# A minibinder against the helix and strands of HrpV

A phenylalanine projects from a helix of HrpV, a protein of the Pseudomonas syringae group, and the starting minibinder surrounds it with glutamine, methionine, arginine and proline. Beside it lie the helix's leucines and a strand of alternating phenylalanines and leucines. The 85-residue binder covers this surface with its β-sheet.

Target sequence: MIEVKEKAAFYYNVAAQSPAVWPVANGVSFVSRREHHDWGIALHIEGRALRPEQLREALQMRFSEAERFRNYFLFLDVQRDFVVWHAVSDAPDAVTNLDDIRRHELMLAGLEHLA

Starting binder sequence: MKYRVNLDKGYVFLPLNDDIQLFGNLGEYGDEKNAIYWIMYRDENGEPVVKEIDKEEFIEELKKVAEESKDEELREAARKVLERL

In silico complex, binder last:
């Protein structure tokens, strides 16, 4: 999996359905990957970087605004790494869609300052 | 698909309906040490409640879904999680 350093390079790999990681802060990265049968954007927060309240707040926001976040999924692995994930579309406006996905994932994670 | 289950990695995200959601990680097969179970629901006033629950409570909610949900895919997802547990 290649590491990219910029948003444009990351989106290129997402659109190509190519694995890539884009570190955006200590213990926080975007990952272009498949989940089940869908390709998508994962916001990955290592457990060591996860604030104690961050998981609860994400769950509550997703639940309270279910329509807004309908296609966003939250995962927690056994290392307590936290993932916010959304499948991507082949729609004609894919670049705009990818940026919206990125911003919504950051909002769910309480990381809007990384936008 | 409105829910995600990965039994190999153990993660479960089941938005059951507008009023109840289950979230968690089942731990590794045969090792529940790192398992975590959450429920989100709306109280009598419609206010969201998010809390950690134990395995028995999680199983009880899954059984209700497996038997009572009108959504066949959700029933099957709940059954698969129950078989894992």

All structures and binding outcomes here come from computational prediction, not measurement. Each step mutates the incumbent, the best binder so far, and its mutations carry forward only if predicted binding improves.

## The middle of the sheet and its margins

Step 1. When N25→L/G27→V is introduced into the starting binder, predicted binding to the target declines. Binder N25, on strand 3, hydrogen-bonds to the backbone of target L76 and rests against L76 and D77. Leucine keeps only the nonpolar contact with L76, while the new loop valine merely grazes target R80. Binder F23 and I36 also lose L76. The missing hydrogen bond is a plausible cost, though the two mutations cannot be separated.

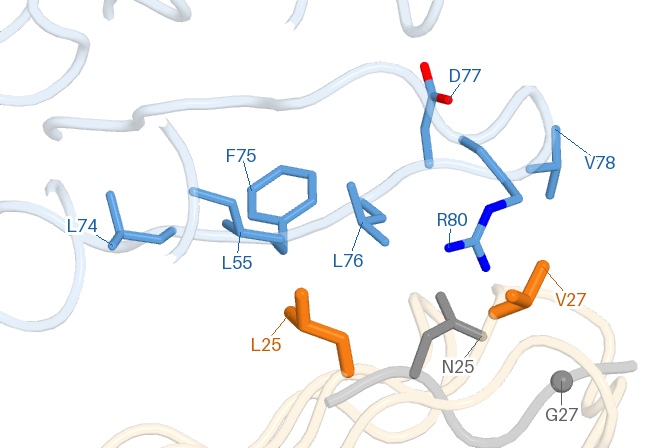
N25→L/G27→V near target L76, D77, V78 and R80, with old side chains gray, new ones orange and target residues blue. Throughout, dashed lines are the polar contacts of just the one model drawn; a bond that most other predictions lack is treated as absent in the text.

Step 2. If the binder takes on K2→R, its predicted engagement with the target is preserved. Either side chain in this N-terminal loop position only brushes target F73, so exchanging one positive charge for another seems to matter little. Binder V50 loses contact with target L59 at no evident cost. The incumbent keeps K2.

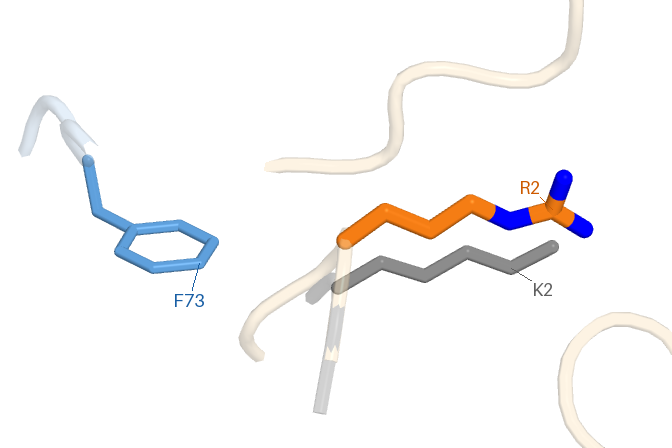
K2→R beside target F73.

Step 3. Variant N25→H is predicted to be affinity-lowering. Histidine retains the hydrogen bond to the backbone of target L76 and still lies against that residue, but no longer touches D77. The bond alone is therefore not enough. One reading is that the ring is too bulky to sit comfortably so near the target strand.

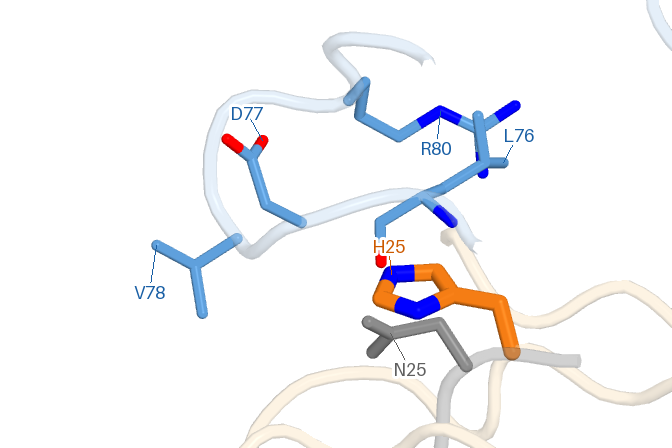
N25→H with target L76, D77, V78 and R80.

Step 4. The F23→I variant is expected to bind less tightly than the incumbent. Binder F23, on strand 3, spans target L55 and L59 on the helix and L74, F75 and L76 on the strand. Isoleucine reaches only L59, and binder W38 loses target R56 and L59. New contacts from binder K2 to target N71, F73 and D90 do not compensate. The hollow between helix and strand appears to need the ring's reach as well as its hydrophobicity.

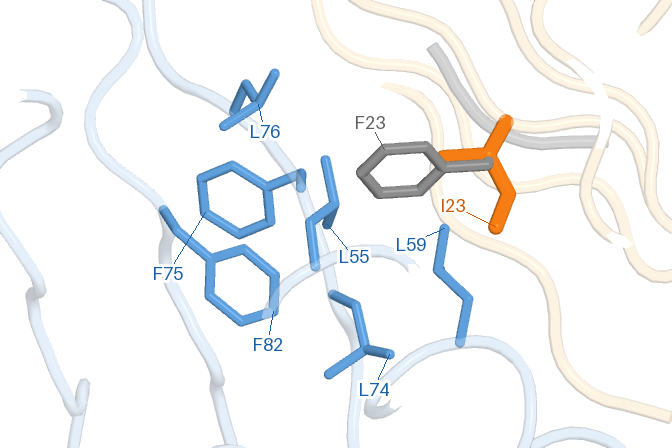
F23→I among target L55, L59, L74, F75 and L76.

Step 5. When R42→V enters the incumbent, modelled binding holds steady. Binder R42, on strand 4, leans on target F63, the projecting phenylalanine, and hydrogen-bonds to its backbone. Valine keeps the packing without the bond, while binder Y11 gains target L76 and binder I36 gains target R80. This hydrogen bond looks dispensable, but with no overall gain, R42 stays.

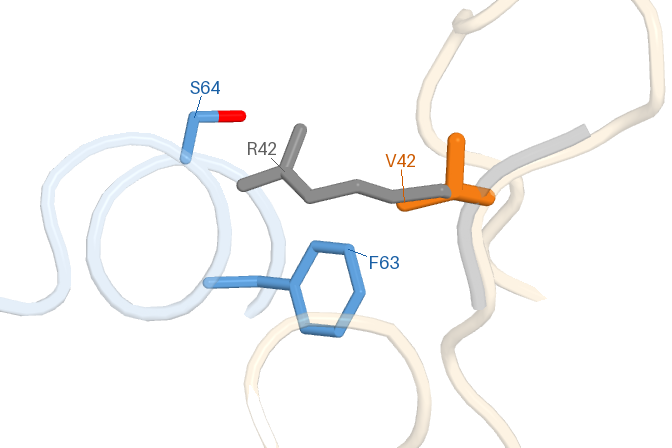
R42→V beside target F63 and S64.

Step 6. If the binder takes on N25→E, its engagement is predicted to be impaired. Glutamate forms a salt bridge with target R80 but gives up the hydrogen bond to the L76 backbone. Binder F23 also loses target L55, L74 and L76. The longer, charged side chain may win its ion pair at the expense of the neighbouring hydrophobic fit.

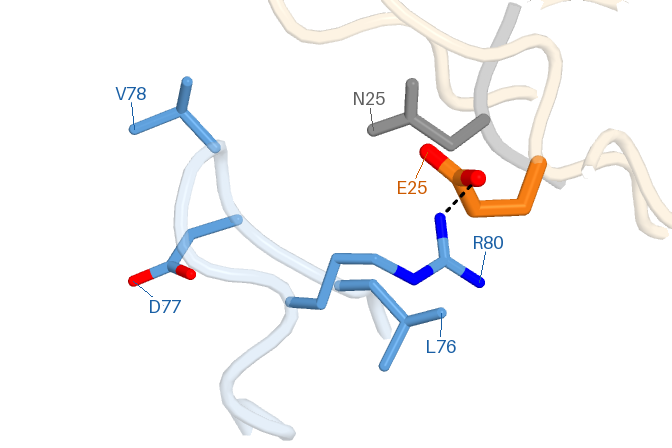
N25→E with target L76, D77, V78 and R80.

## The binder's first strand

Step 7. Variant R4→Y/N6→D is computed to be strongly affinity-lowering. In the incumbent, R4 forms a salt bridge with target D38 and lies along H36, F73 and F75, while binder N6 has no consistent partner. The variant cannot be placed reliably on the target, so there are no new contacts to explain the drop. A poorly fitting ring or the more negative charge near target E35 and D38 could contribute, but neither mutation is tested alone.

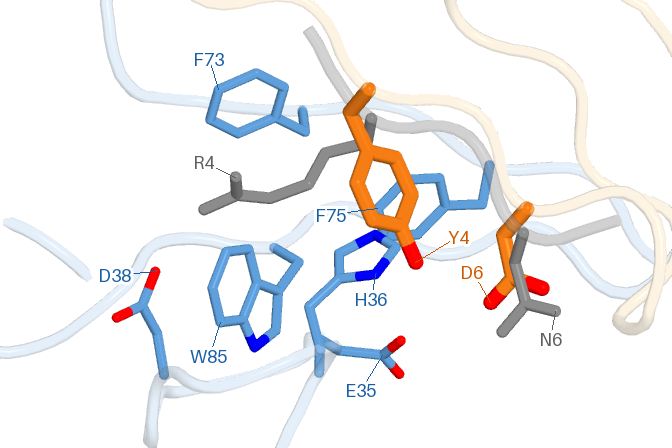
R4→Y/N6→D laid onto the incumbent's pose, near target E35, H36, D38, F73 and F75.

Step 8. The Y3→V/R4→P variant is expected to bind more weakly than the incumbent. Binder position 3, in the loop before strand 1, loses its faint contact with target F73. Proline still meets target F73 and F75 but leaves H36 and D38. Because proline lacks a backbone NH and suits β-strands poorly, it may distort strand 1, though the valine could share responsibility.

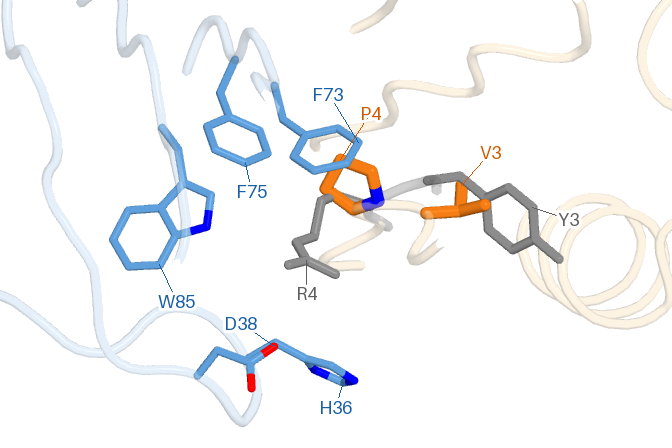
Y3→V/R4→P near target H36, D38, F73 and F75.

## Along the target's hydrophobic strand and helix

Step 9. When F23→R is introduced, predicted binding declines sharply. The phenylalanine sits among target L55, L59, L74, F75 and L76, whereas the arginine variant settles into no trustworthy bound arrangement. The likely reason is that burying a charge among these nonpolar side chains strips it of water and offers no countercharge.

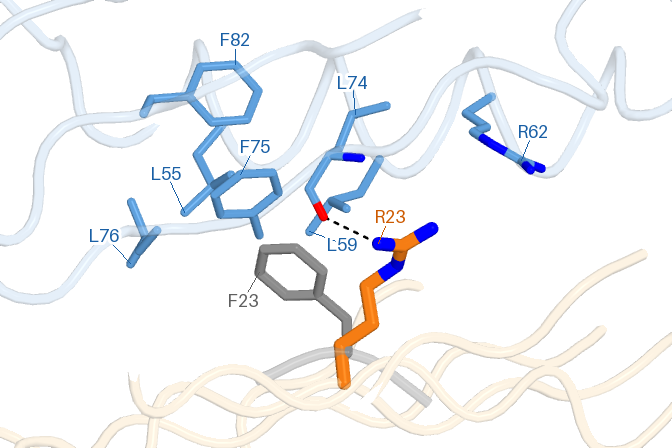
F23→R with target L55, L59, R62, L74, F75 and L76.

Step 10. If the binder takes on N25→I, its modelled engagement is impaired. Isoleucine touches target L76, but its side chain cannot hydrogen-bond to the backbone there. Binder F23 and I36 both lose L76, as they do in the leucine variant of step 1. Hydrophobic bulk at position 25 seems to disturb the neighbours' packing, even with a target leucine next to it.

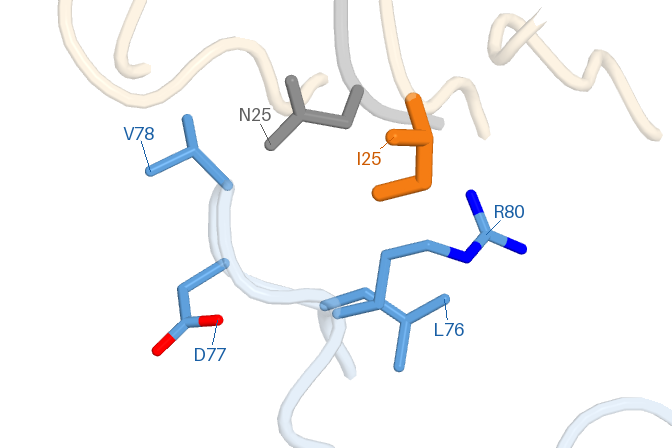
N25→I with target L76, D77, V78 and R80.

Step 11. Variant K2→F/F13→N is predicted to lower affinity. Binder F13, on strand 2, contacts target R62, F73 and L74. Asparagine keeps F73 and hydrogen-bonds to the L74 backbone but loses R62, while the new binder F2 settles against F73. A ring added in the loop may be a poor substitute for one removed from the sheet, although the pair leaves the cause uncertain.

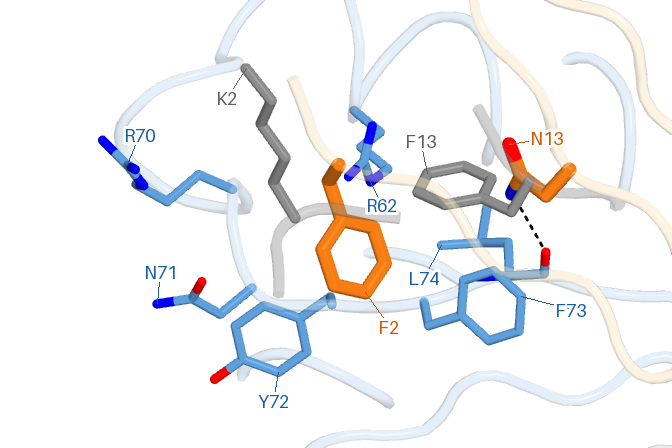
K2→F/F13→N near target R62, F73 and L74.

Step 12. The R42→E variant is expected to bind about as well as the incumbent, and is not kept. Like valine, glutamate stays against target F63 without the backbone hydrogen bond. Elsewhere, binder K2 gains target H36 and a salt bridge to D38, while binder R4 leaves target F73. With positive, neutral and negative side chains faring alike, charge appears unimportant at position 42.

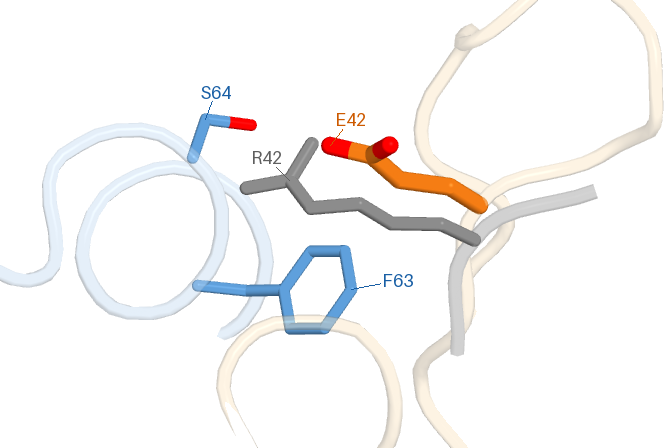
R42→E beside target F63 and S64.

Step 13. When F23→N is introduced into the incumbent, computed binding declines. Asparagine finds a hydrogen bond to the backbone of target L74 but surrenders the ring's packing across helix and strand. Together with the isoleucine and arginine results, this suggests that position 23 needs a broad nonpolar surface, for which a polar bond is no replacement.

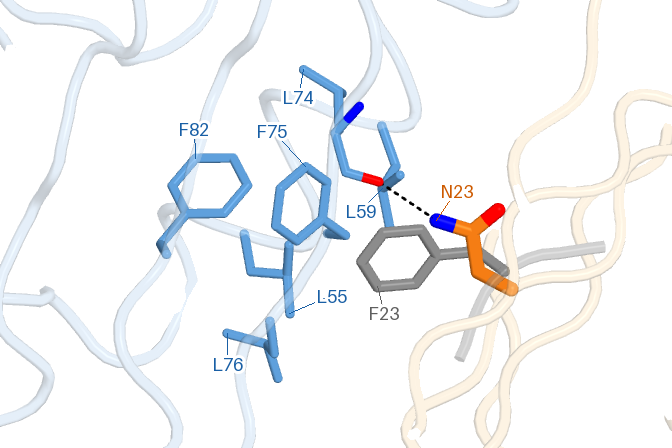
F23→N among target L55, L59, L74, F75 and L76.

Step 14. If the binder takes on N25→S, its engagement is predicted to be enhanced, and this variant becomes the incumbent. Serine keeps both the contact with target L76 and the hydrogen bond to its backbone, letting go of D77. A new backbone-to-backbone hydrogen bond joins binder K9 to target V78. A shorter polar side chain may let the chains draw closer. That fits the other variants here: histidine bonds but is bulky, while leucine, isoleucine and glutamate are larger than serine and lose the bond.

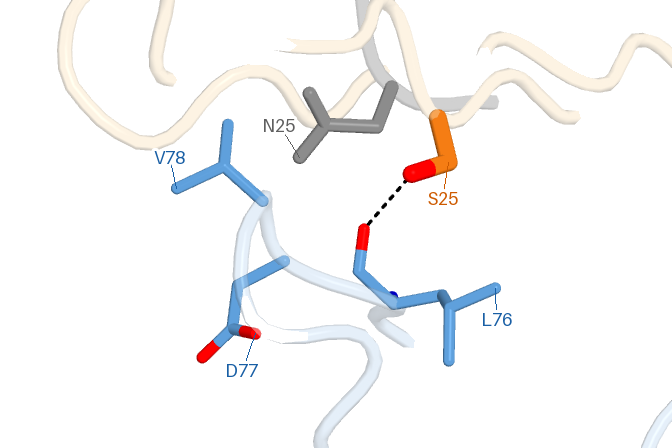
N25→S with target L76, D77 and V78.

## The flanks of the sheet

Step 15. Variant R4→M/W38→I is computed to be affinity-enhancing, and both mutations join S25 in the incumbent. Before the change, binder R4 pairs with target D38 and touches F73 and F75. Methionine instead lies along target E35, H36 and F73, so that salt bridge is not essential. On strand 4, binder W38 meets target R56 and L59, and isoleucine keeps only L59. Binder K2 gains a salt bridge to target D90, while binder I36 loses target L76. A flexible nonpolar chain at 4 or less bulk at 38 might improve the fit, but neither can be credited alone.

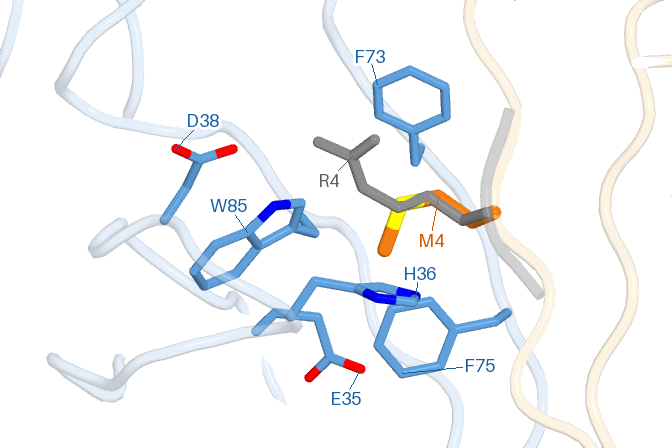
R4→M near target E35, H36, D38, F73, F75 and W85.

Step 16. The M40→A variant is expected to bind more tightly than the incumbent, and replaces it. Binder M40, on strand 4, touches target L59 and F63, whereas alanine touches only F63. Its neighbours gain, however: binder Q21 hydrogen-bonds to the backbone of target L59, binder I38 reaches target L55, and binder F13 meets target L74. The salt bridge from binder K2 to target D90 disappears. Trimming the side chain plausibly lets the sheet seat more closely against the helix.

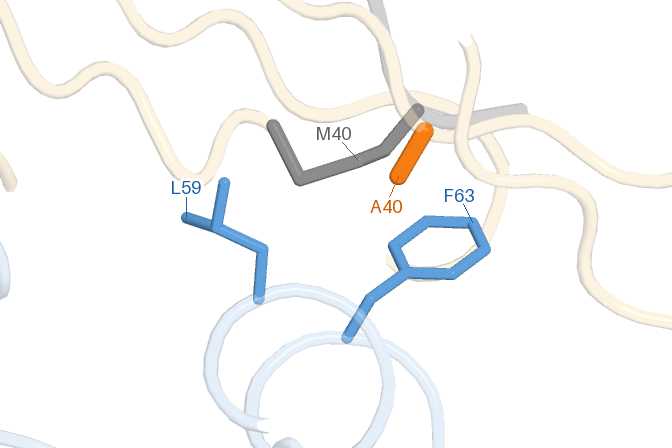
M40→A beside target L59 and F63.

Step 17. When Y41→L is introduced, predicted binding holds steady, and Y41 stays. Both side chains barely reach target F63. Residues alternate faces along a β-strand, so position 41, between the target-facing 40 and 42 of binder strand 4, probably points mostly away from the interface.

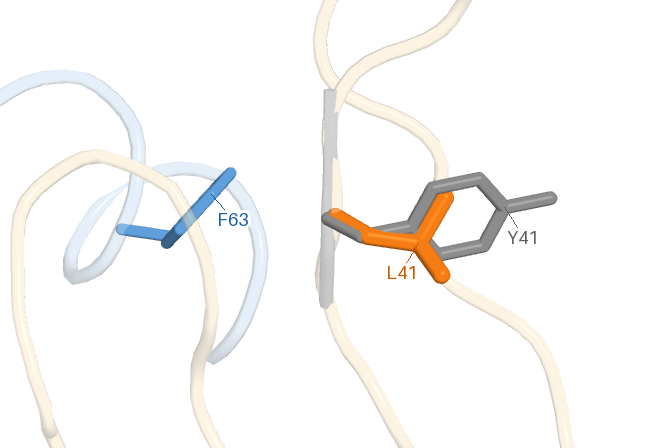
Y41→L near target F63.

Step 18. If the binder takes on V50→A, its modelled engagement is preserved. Binder V50, on strand 5, rests against target L59 and Q60. Alanine loses L59 but stays against Q60 and hydrogen-bonds to it through its own backbone, while binder P48 gains target S64. The gains and losses may simply cancel, and V50 is retained.

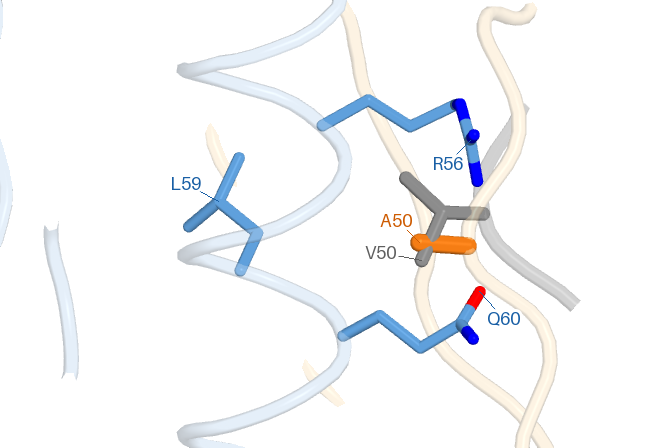
V50→A with target R56, L59 and Q60.

Step 19. Variant Y11→F is predicted to be affinity-preserving. Binder Y11, on strand 2, hydrogen-bonds to target E35 and sets its ring against target F75. Phenylalanine lacks the hydroxyl and keeps only the ring contact. The bond seems to add little, perhaps because water serves the glutamate equally well. The incumbent is unchanged.

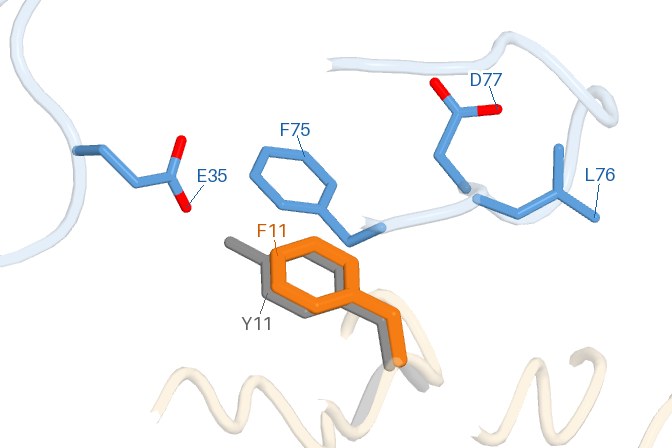
Y11→F near target E35 and F75.

## The whole interface

The best design is the incumbent from step 16, carrying R4→M/N25→S/W38→I/M40→A. It is predicted to bind far better than the starting design, and its interface is modelled with confidence.

Final binder sequence: MKYMVNLDKGYVFLPLNDDIQLFGSLGEYGDEKNAIYIIAYRDENGEPVVKEIDKEEFIEELKKVAEESKDEELREAARKVLERL

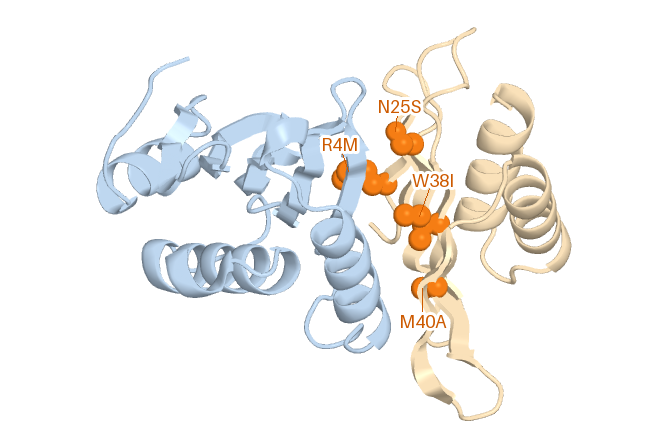
The final complex, with the target pale blue, the binder pale orange and side chains that differ from the start as orange spheres.

## What HrpV asks of a binder

The predictions favor a large aromatic side chain at binder position 23, bridging target L55 and L59 to L74, F75 and L76. Smaller or polar replacements weaken predicted binding, and arginine does so severely. Binder F13, against target R62, F73 and L74, also looks worth keeping, though its only test is a double mutation. At position 25 they favor a small polar residue, serine, that hydrogen-bonds to the backbone of target L76. Bulkier residues fare worse there, even when they keep that bond or add a salt bridge.

Facing the target helix, the predictions favor modest size, with alanine at 40 beside target F63. Isoleucine at 38, against target L55 and L59, is favored jointly with methionine at 4, which in the final model touches target E35, F73, F75 and W85. The pairs R4→Y/N6→D and Y3→V/R4→P are disfavored, the first strongly.

Binder positions 2, 11, 41, 42 and 50 tolerate the single mutations tried. Overall, the predictions favor an intact aromatic centre with compact neighbours, and disfavor crowding position 25 or trading central nonpolar packing for an extra polar contact.